User: The target is the ribonuclease P protein component from Actinomycetes.

Target sequence: MRRSADFQQTVRRGARGGRDTLVVHLTTSTDPGPPVVGLVVSRAVGNAVTRNRVKRRLRALVTARLGDVPDGSLLVVRAQPAAARSSSGELGRDLDRALTTARRRLTGRDEHRAPA

Starting minibinder sequence: QNYGEPVEVDLTGVETPEEAVEKGREKAGPRPNVIYFHTPHPDEDSEEALERFIEHLEAIREYRRRLAAQ

Modelled complex:
Amino acid sequence: MRRSADFQQTVRRGARGGRDTLVVHLTTSTDPGPPVVGLVVSRAVGNAVTRNRVKRRLRALVTARLGDVPDGSLLVVRAQPAAARSSSGELGRDLDRALTTARRRLTGRDEHRAPA
Amino acid sequence: QNYGEPVEVDLTGVETPEEAVEKGREKAGPRPNVIYFHTPHPDEDSEEALERFIEHLEAIREYRRRLAAQ
């Protein structure tokens, strides 16, 4: 990264999609190959047993949806505290919605580049 | 998609992008696997921690991009 301010704007070049149980951050590229996936499951989600369960569910849910994640992408999925109490179905639905939102924002924001 | 079996990498204790690249290389090597990285800072839920994590992941992606371009 060139500077702190430029780094924060580079993070904003990616797009964010938030839901009750999780938030995604997605940055795309034209590079070939599988995406790089980061998982953030902090102590706010619960104890170690709970965090491990959420990590495993998120991994399985993302793996099943790799067709929706462009090659060369950087995807970060951050669990919200509500993920501890949610079914895999709820997490999967939130993941789908968050990915759709993030992908739409990348298309719309890059196309317009409005100054304000 | 014909990616290999997913690989997991825990970045606990990693403080620099160079260390993150080395840890990813040790676990997956040059294979075209999807790699799941876990945050090095599960006790922090801040934008700064997220930015550091993303910086590590970008370094790993750049390393893998260069390897694929050989």
């Amino acid at each position: 990264m060139r500077r702190s301010a430029d780094f924060q704007q580079t993070v904003r070049r990616g797009a964010r999609g938030g839901r009750d149980t999780l938030v995604v951050h997605l940055t795309t590229s034209t590079d070939p190959g599988p995406p790089v996936v980061g998982l953030v499951v902090s102590r706010a989600v619960g104890n170690a047993v709970t965090r491990n369960r959420v990590k495993r569910r998120l991994r399985a849910l993302v793996t099943a949806r790799l067709g929706d994640v462009p090659d060369g992408s950087l995807l970060v999925v951050r669990a919200q505290p509500a993920a501890a109490r949610s079914s895999s179905g709820e997490l999967g639905r939130d993941l789908d919605r968050a990915l759709t939102t993030a992908r739409r924002r990348l298309t719309g924001r890059d196309e317009h580049r409005a100054p304000a | 998609q014909n990616y290999g079996e997913p690989v997991e990498v825990d970045l606990t204790g990693v403080e620099t992008p160079e260390e993150a690249v080395e840890k990813g290389r040790e676990k997956a090597g040059p294979r075209p696997n999807v790699i799941y990285f876990h945050t090095p800072h599960p006790d922090e839920d801040s934008e700064e921690a997220l930015e550091r994590f993303i910086e590590h992941l970008e370094a790993i992606r750049e390393y893998r991009r260069r390897l694929a371009a050989q």

Reply: All the structures are computed, and each effect on binding is a prediction drawn from the modelled interface rather than a measurement.

User: What happens with P to L at position 6 and R to M at position 61 of the binder?

Reply: The pair is predicted to be tolerated, with no real change, so the starting design remains the parent, the best design so far. Binder L6 rests against target T63, which proline only grazes. On the binder's second helix, M61 gives up arginine's hydrogen bond to the target's G72 backbone but lies against V36, G72, S73 and L74. The broader packing may offset that loss.

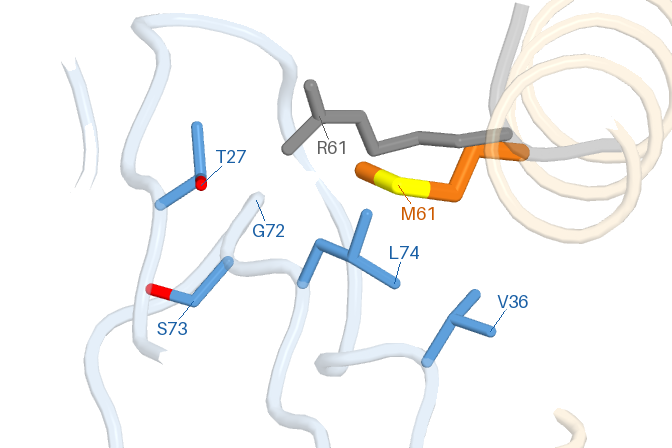
R to M at position 61, with the old side chain gray, the new one orange, and target V36, G72, S73 and L74 among the residues in blue. Only one of the repeated predictions is pictured each time, with dashes for its possible hydrogen bonds; the discussion ignores those that don't recur across predictions.

User: How about F to L at position 37, E to L at position 44 and F to L at position 53?

Reply: This candidate is predicted to be damaging. Binder strand residue 37 loses its backbone hydrogen bonds to target V37 and L39. Helix residue 53 trades target V40 for V76, while L44 finds no lasting partner. Disrupted strand pairing is a plausible cause, though the swaps are not separated.

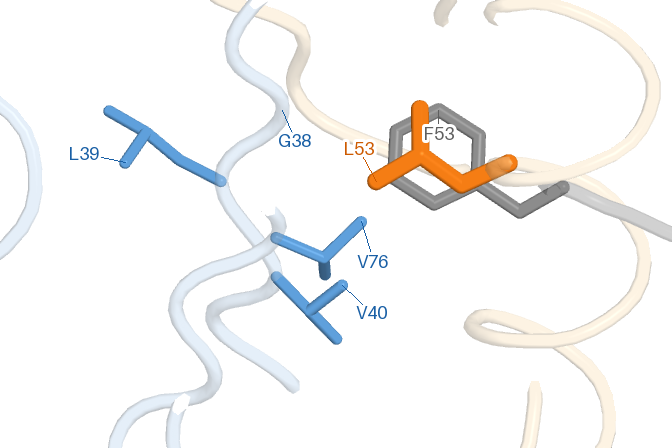
F to L at position 53, beside target G38, L39, V40 and V76.

User: And Y to V at position 3 with E to F at position 51?

Reply: Together they are predicted to be damaging. Binder Y3, in the opening loop, lies against target G33 and P34 and hydrogen-bonds to D71; the short, nonpolar valine keeps none of this. Binder F51 adds target T10 to its contact with F7, apparently too little to compensate.

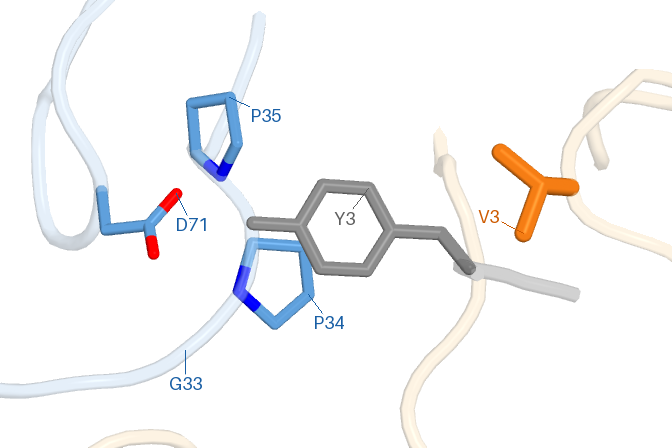
Y to V at position 3, near target G33, P34, P35 and D71.

User: What about V to P at position 34, P to L at position 40 and H to D at position 41?

Reply: These swaps are predicted to be advantageous, and the candidate becomes the parent. Binder positions 40 and 41 previously have no stable target contact. Now L40 pairs its backbone with target V41 and L39, plausibly because leucine has the amide hydrogen that proline lacks, and D41 forms salt bridges with target R51 and K55. Binder P34 only brushes the target.

The binder also shifts, seating its F37 against target V37, L39, R59 and V62, the patch that binder Y36 occupies at the start. No single swap can be given the credit.

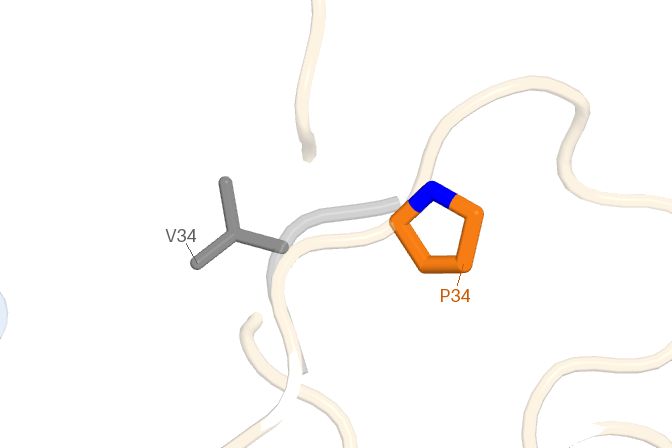
V to P at position 34, with the old binder laid onto the new pose and no target residue near enough to draw.

User: What comes of P to L at position 6, D to L at position 41 and I to Q at position 54?

Reply: The predicted effect is damaging. Binder L41 touches target V41 but cannot form aspartate's salt bridges with R51 and K55. Binder Q54 loses isoleucine's packing against target H25, and residue 6 moves from target T63 to R59. Lost charge pairing and looser helix packing may both contribute.

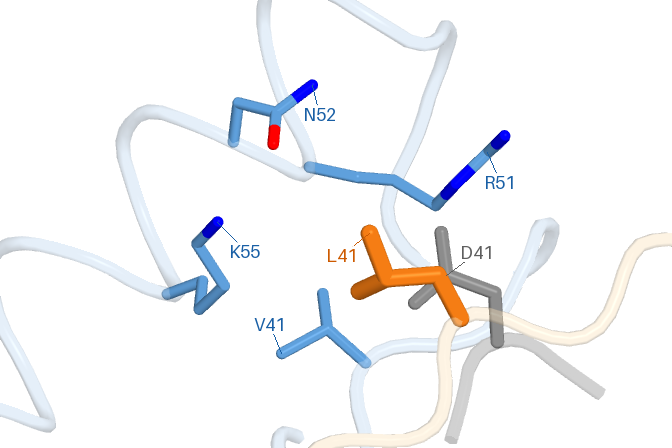
D to L at position 41, with target V41, R51, N52 and K55.

User: How do F to W at position 37, E to Q at position 55 and R to M at position 61 fare?

Reply: They are predicted to be severely damaging. Where binder F37 nestles among target V37, L39, R59 and V62, tryptophan only skims V37 and L39, and binder L40 loses its backbone bond to target L39. Binder position 55 has no lasting contact either way, while M61 stays against target V36 but drops the backbone bonds to G72 and S73. Since methionine is tolerated there in an earlier candidate, the bulky tryptophan is the likeliest cause.

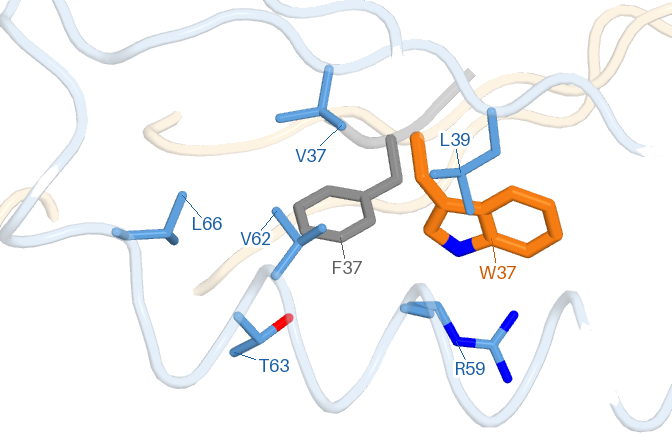
F to W at position 37, among target V37, L39, R59, V62 and L66.

User: What about L to V at position 57 and R to T at position 61?

Reply: That combination is predicted to be damaging. Binder V57 scarcely reaches target L74, which leucine packs against. T61 touches target F7 in place of arginine's contacts with V36, G72 and S73. The binder shifts, and its F37 leaves target V37 and L39, suggesting that these helix positions help seat the strand too.

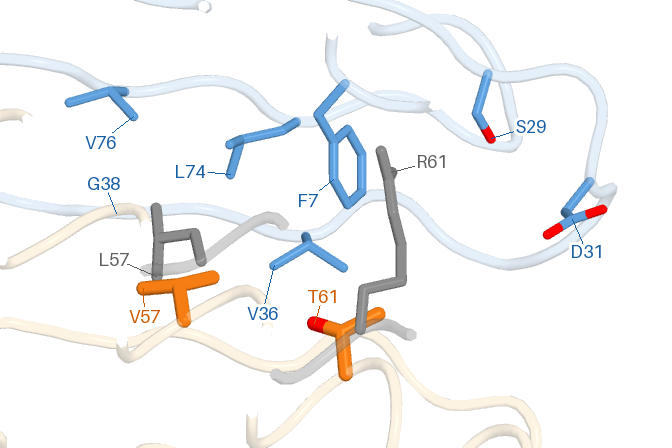
R to T at position 61 and L to V at position 57, with target F7, V36, L74 and V76.

User: And P to G at position 30 with D to E at position 43?

Reply: This pair is predicted to be advantageous, and both swaps pass into the parent. Binder loop residue E43 keeps aspartate's salt bridge to target R43 and also packs against that arginine, probably thanks to its extra length. Binder position 30 has no steady contact before or after, so contacts cannot explain any part it plays.

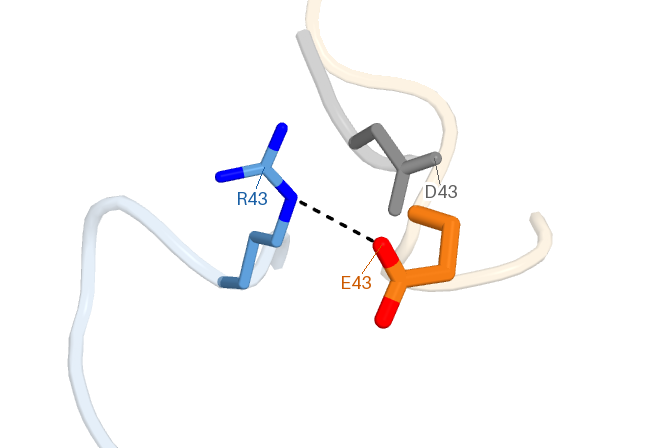
D to E at position 43, beside target R43.

User: What follows from P to V at position 34, H to N at position 38 and E to D at position 43?

Reply: The set is predicted to be damaging. Binder D43 retains the salt bridge to target R43 but loses the packing, and binder I54 comes off target H25. N38 preserves histidine's hydrogen bonds to the target strand, and binder residue 34 remains marginal. This fits a preference for glutamate at 43 without isolating it.

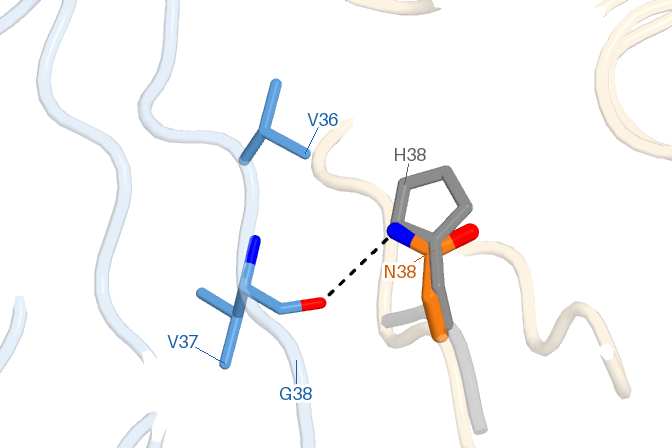
H to N at position 38, alongside target V36, V37 and G38.

User: How about I to Q at position 35, I to S at position 54 and L to S at position 57?

Reply: Here the prediction is strongly damaging. Binder S54 touches target F7 instead of H25, and S57 hardly reaches leucine's partners, target V36 and L74. Binder Q35 keeps target L66 but moves from P35 to P34, while binder E47 loses its salt bridges to target R16 and R78. Small, polar serines probably cover this largely hydrophobic sheet poorly.

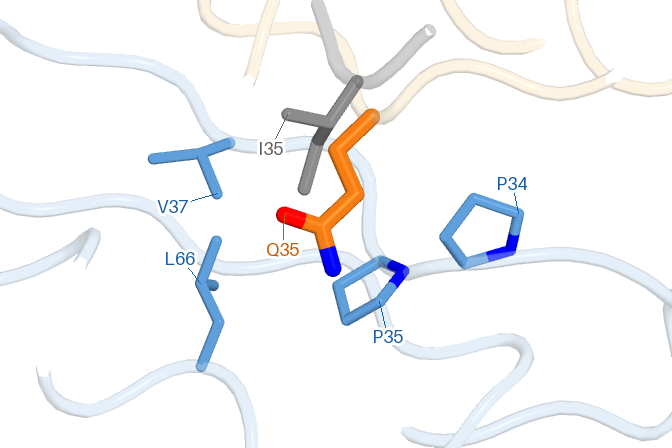
I to Q at position 35, near target P34, P35, V37 and L66.

User: What do P to A at position 6 and L to V at position 50 do?

Reply: They are predicted to be highly damaging. Binder A6 loses proline's contact with target T63, and V50 only grazes target R78, where leucine packs. Binder H38 also loses a hydrogen bond to the target's V37 backbone. Trimming separate contacts at once may loosen the interface, though that does not fully explain so large an effect.

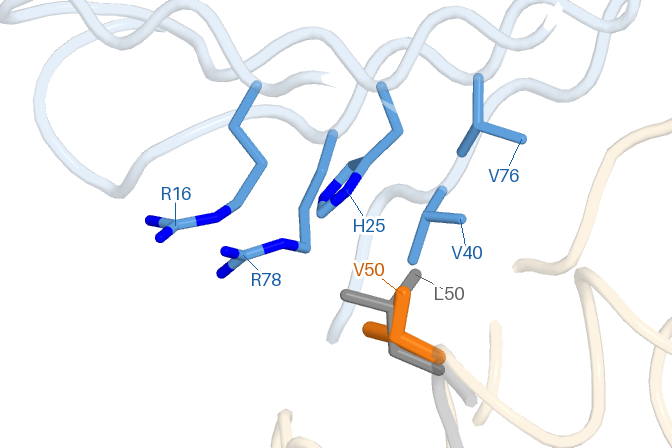
L to V at position 50, with target R16, H25, V40, V76 and R78.

User: And T to N at position 12 with I to V at position 35?

Reply: This candidate is predicted to be advantageous and takes over as the parent. Binder V35 sits against target P35 and L66 just as isoleucine does, and loop position 12 has no stable contact in either form. The contacts do not explain the gain.

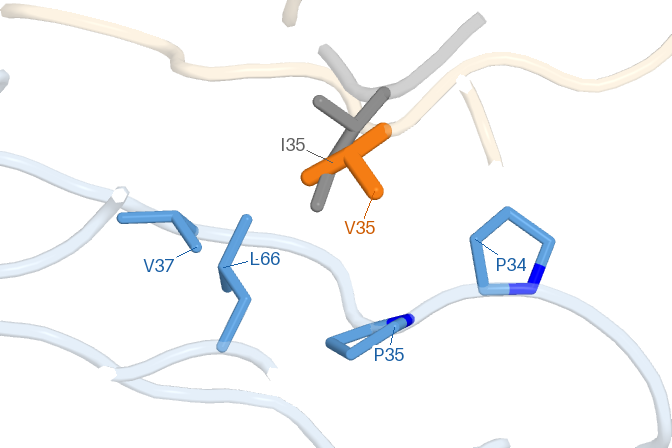
I to V at position 35, near target P34, P35, V37 and L66.

User: What about V to M at position 35, L to V at position 57 and E to Q at position 58?

Reply: A damaging effect is predicted. Binder residues 57 and 58 both draw back from target L74, and neutral Q58 cannot keep the salt bridge with target R12. Binder M35 holds target L66 while exchanging P35 for V37. Valine again looks too short at 57, although the other swaps may contribute.

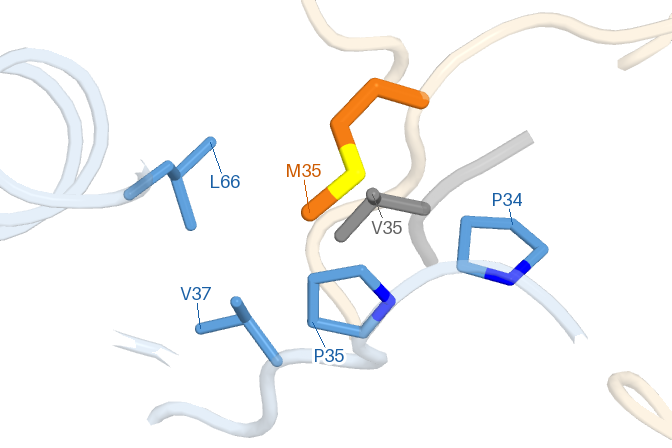
V to M at position 35, beside target P34, P35, V37 and L66.

User: How do L to F at position 40 and F to Y at position 53 compare with the parent?

Reply: They are predicted to be tolerated, making little difference, and the parent stays. Binder F40 makes the same backbone bonds to target L39 and V41, which need no particular side-chain contact. Binder Y53 covers target G38, V40 and V76 like phenylalanine, so either ring seems to fit.

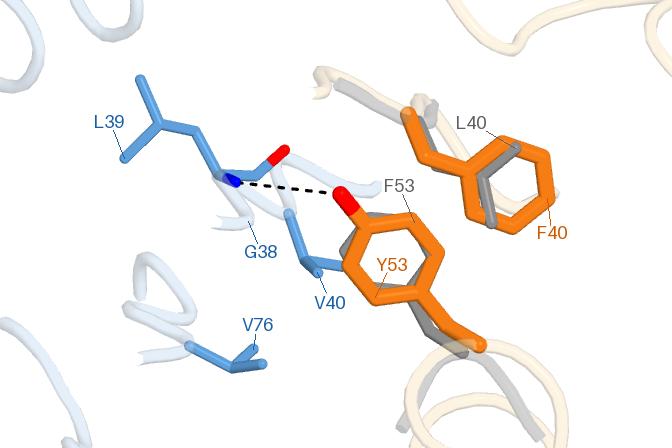
F to Y at position 53 and L to F at position 40, with target G38, L39, V40 and V76.

User: What happens with Y to R at position 3 and I to V at position 54?

Reply: These swaps are predicted to be damaging. Binder R3 loses tyrosine's contacts with target P34 and D71, forming no salt bridge despite D71's opposite charge. Binder V54 only brushes target L74 and V76, whereas isoleucine packs against H25 and V76. Either loss could matter.

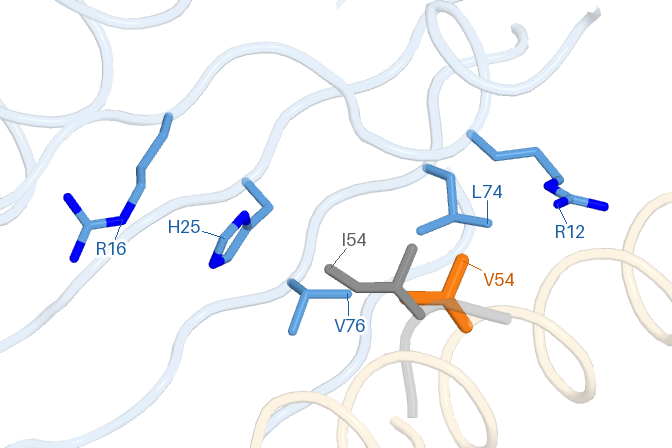
I to V at position 54, among target R12, R16, H25, L74 and V76.

User: And Y to W at position 3 with R to L at position 65?

Reply: The candidate is predicted to be tolerated, about level with the parent, and is not carried forward. Binder W3 loses the hydrogen bond to target D71 but lies against G33 and P34. Binder L65 still touches target D31, without arginine's salt bridge. Retained packing may be enough at these sites.

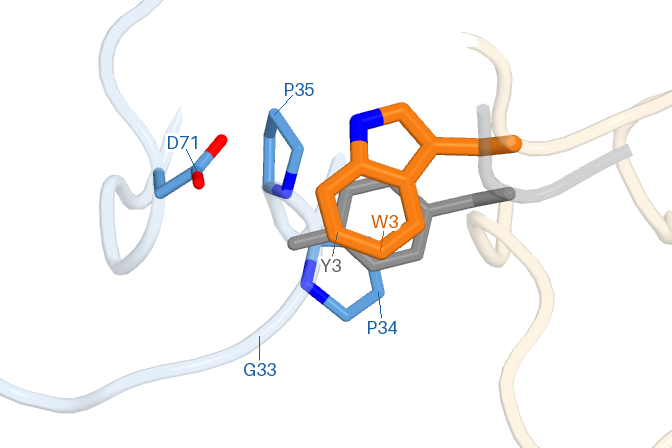
Y to W at position 3, near target G33, P34, P35 and D71.

User: What about N to Q at position 33 and L to R at position 57?

Reply: This pairing is predicted to be damaging. Binder residue 33 touches target P34 either way. R57 keeps target L74 and adds V36 and a hydrogen bond to the G72 backbone, but binder E58 loses its salt bridge to target R12. Placing a charge on a hydrophobic patch may cost more than the new contacts return.

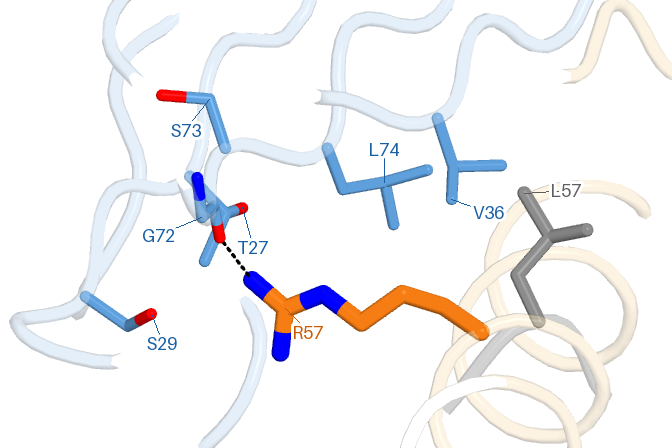
L to R at position 57, with the old binder laid onto the new pose beside target V36, G72, S73 and L74.

User: Which design is best overall?

Reply: The best is the current parent: QNYGEPVEVDLNGVETPEEAVEKGREKAGGRPNPVYFHTLDPEEDSEEALERFIEHLEAIREYRRRLAAQ

Its predicted interface is confident and far better than the starting one. It carries T to N at position 12, P to G at 30, V to P at 34, I to V at 35, P to L at 40, H to D at 41 and D to E at 43.

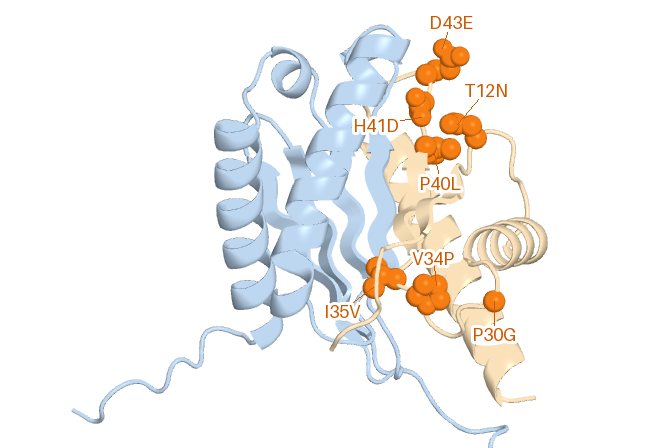
The whole final complex, with the target pale blue, the binder pale orange and side chains that differ from the start as orange spheres.

User: What does this target want from a binder?

Reply: The predictions favor a strand whose backbone at binder positions 36, 38 and 40 pairs with target V37, L39 and V41. Beside it, they favor phenylalanine at 37 between the target's strand and helix, valine at 35, and an aromatic ring at 3 against target P34. Acidic residues suit the target's basic surface: binder D41 meets R51 and K55, E43 meets R43, E47 meets R16 and R78, and E58 meets R12.

Along the binder helix, they favor leucine at 50 against target R78, phenylalanine or tyrosine at 53 over G38, isoleucine at 54 against H25 and V76, and leucine at 57 against L74.

Because the swaps come in groups, each preference is an inference. With that caution, the predictions argue against proline at binder position 40, tryptophan or leucine at 37, losing the ring at 3 or the charge at 41, and shorter, polar or charged side chains at 50, 54 and 57.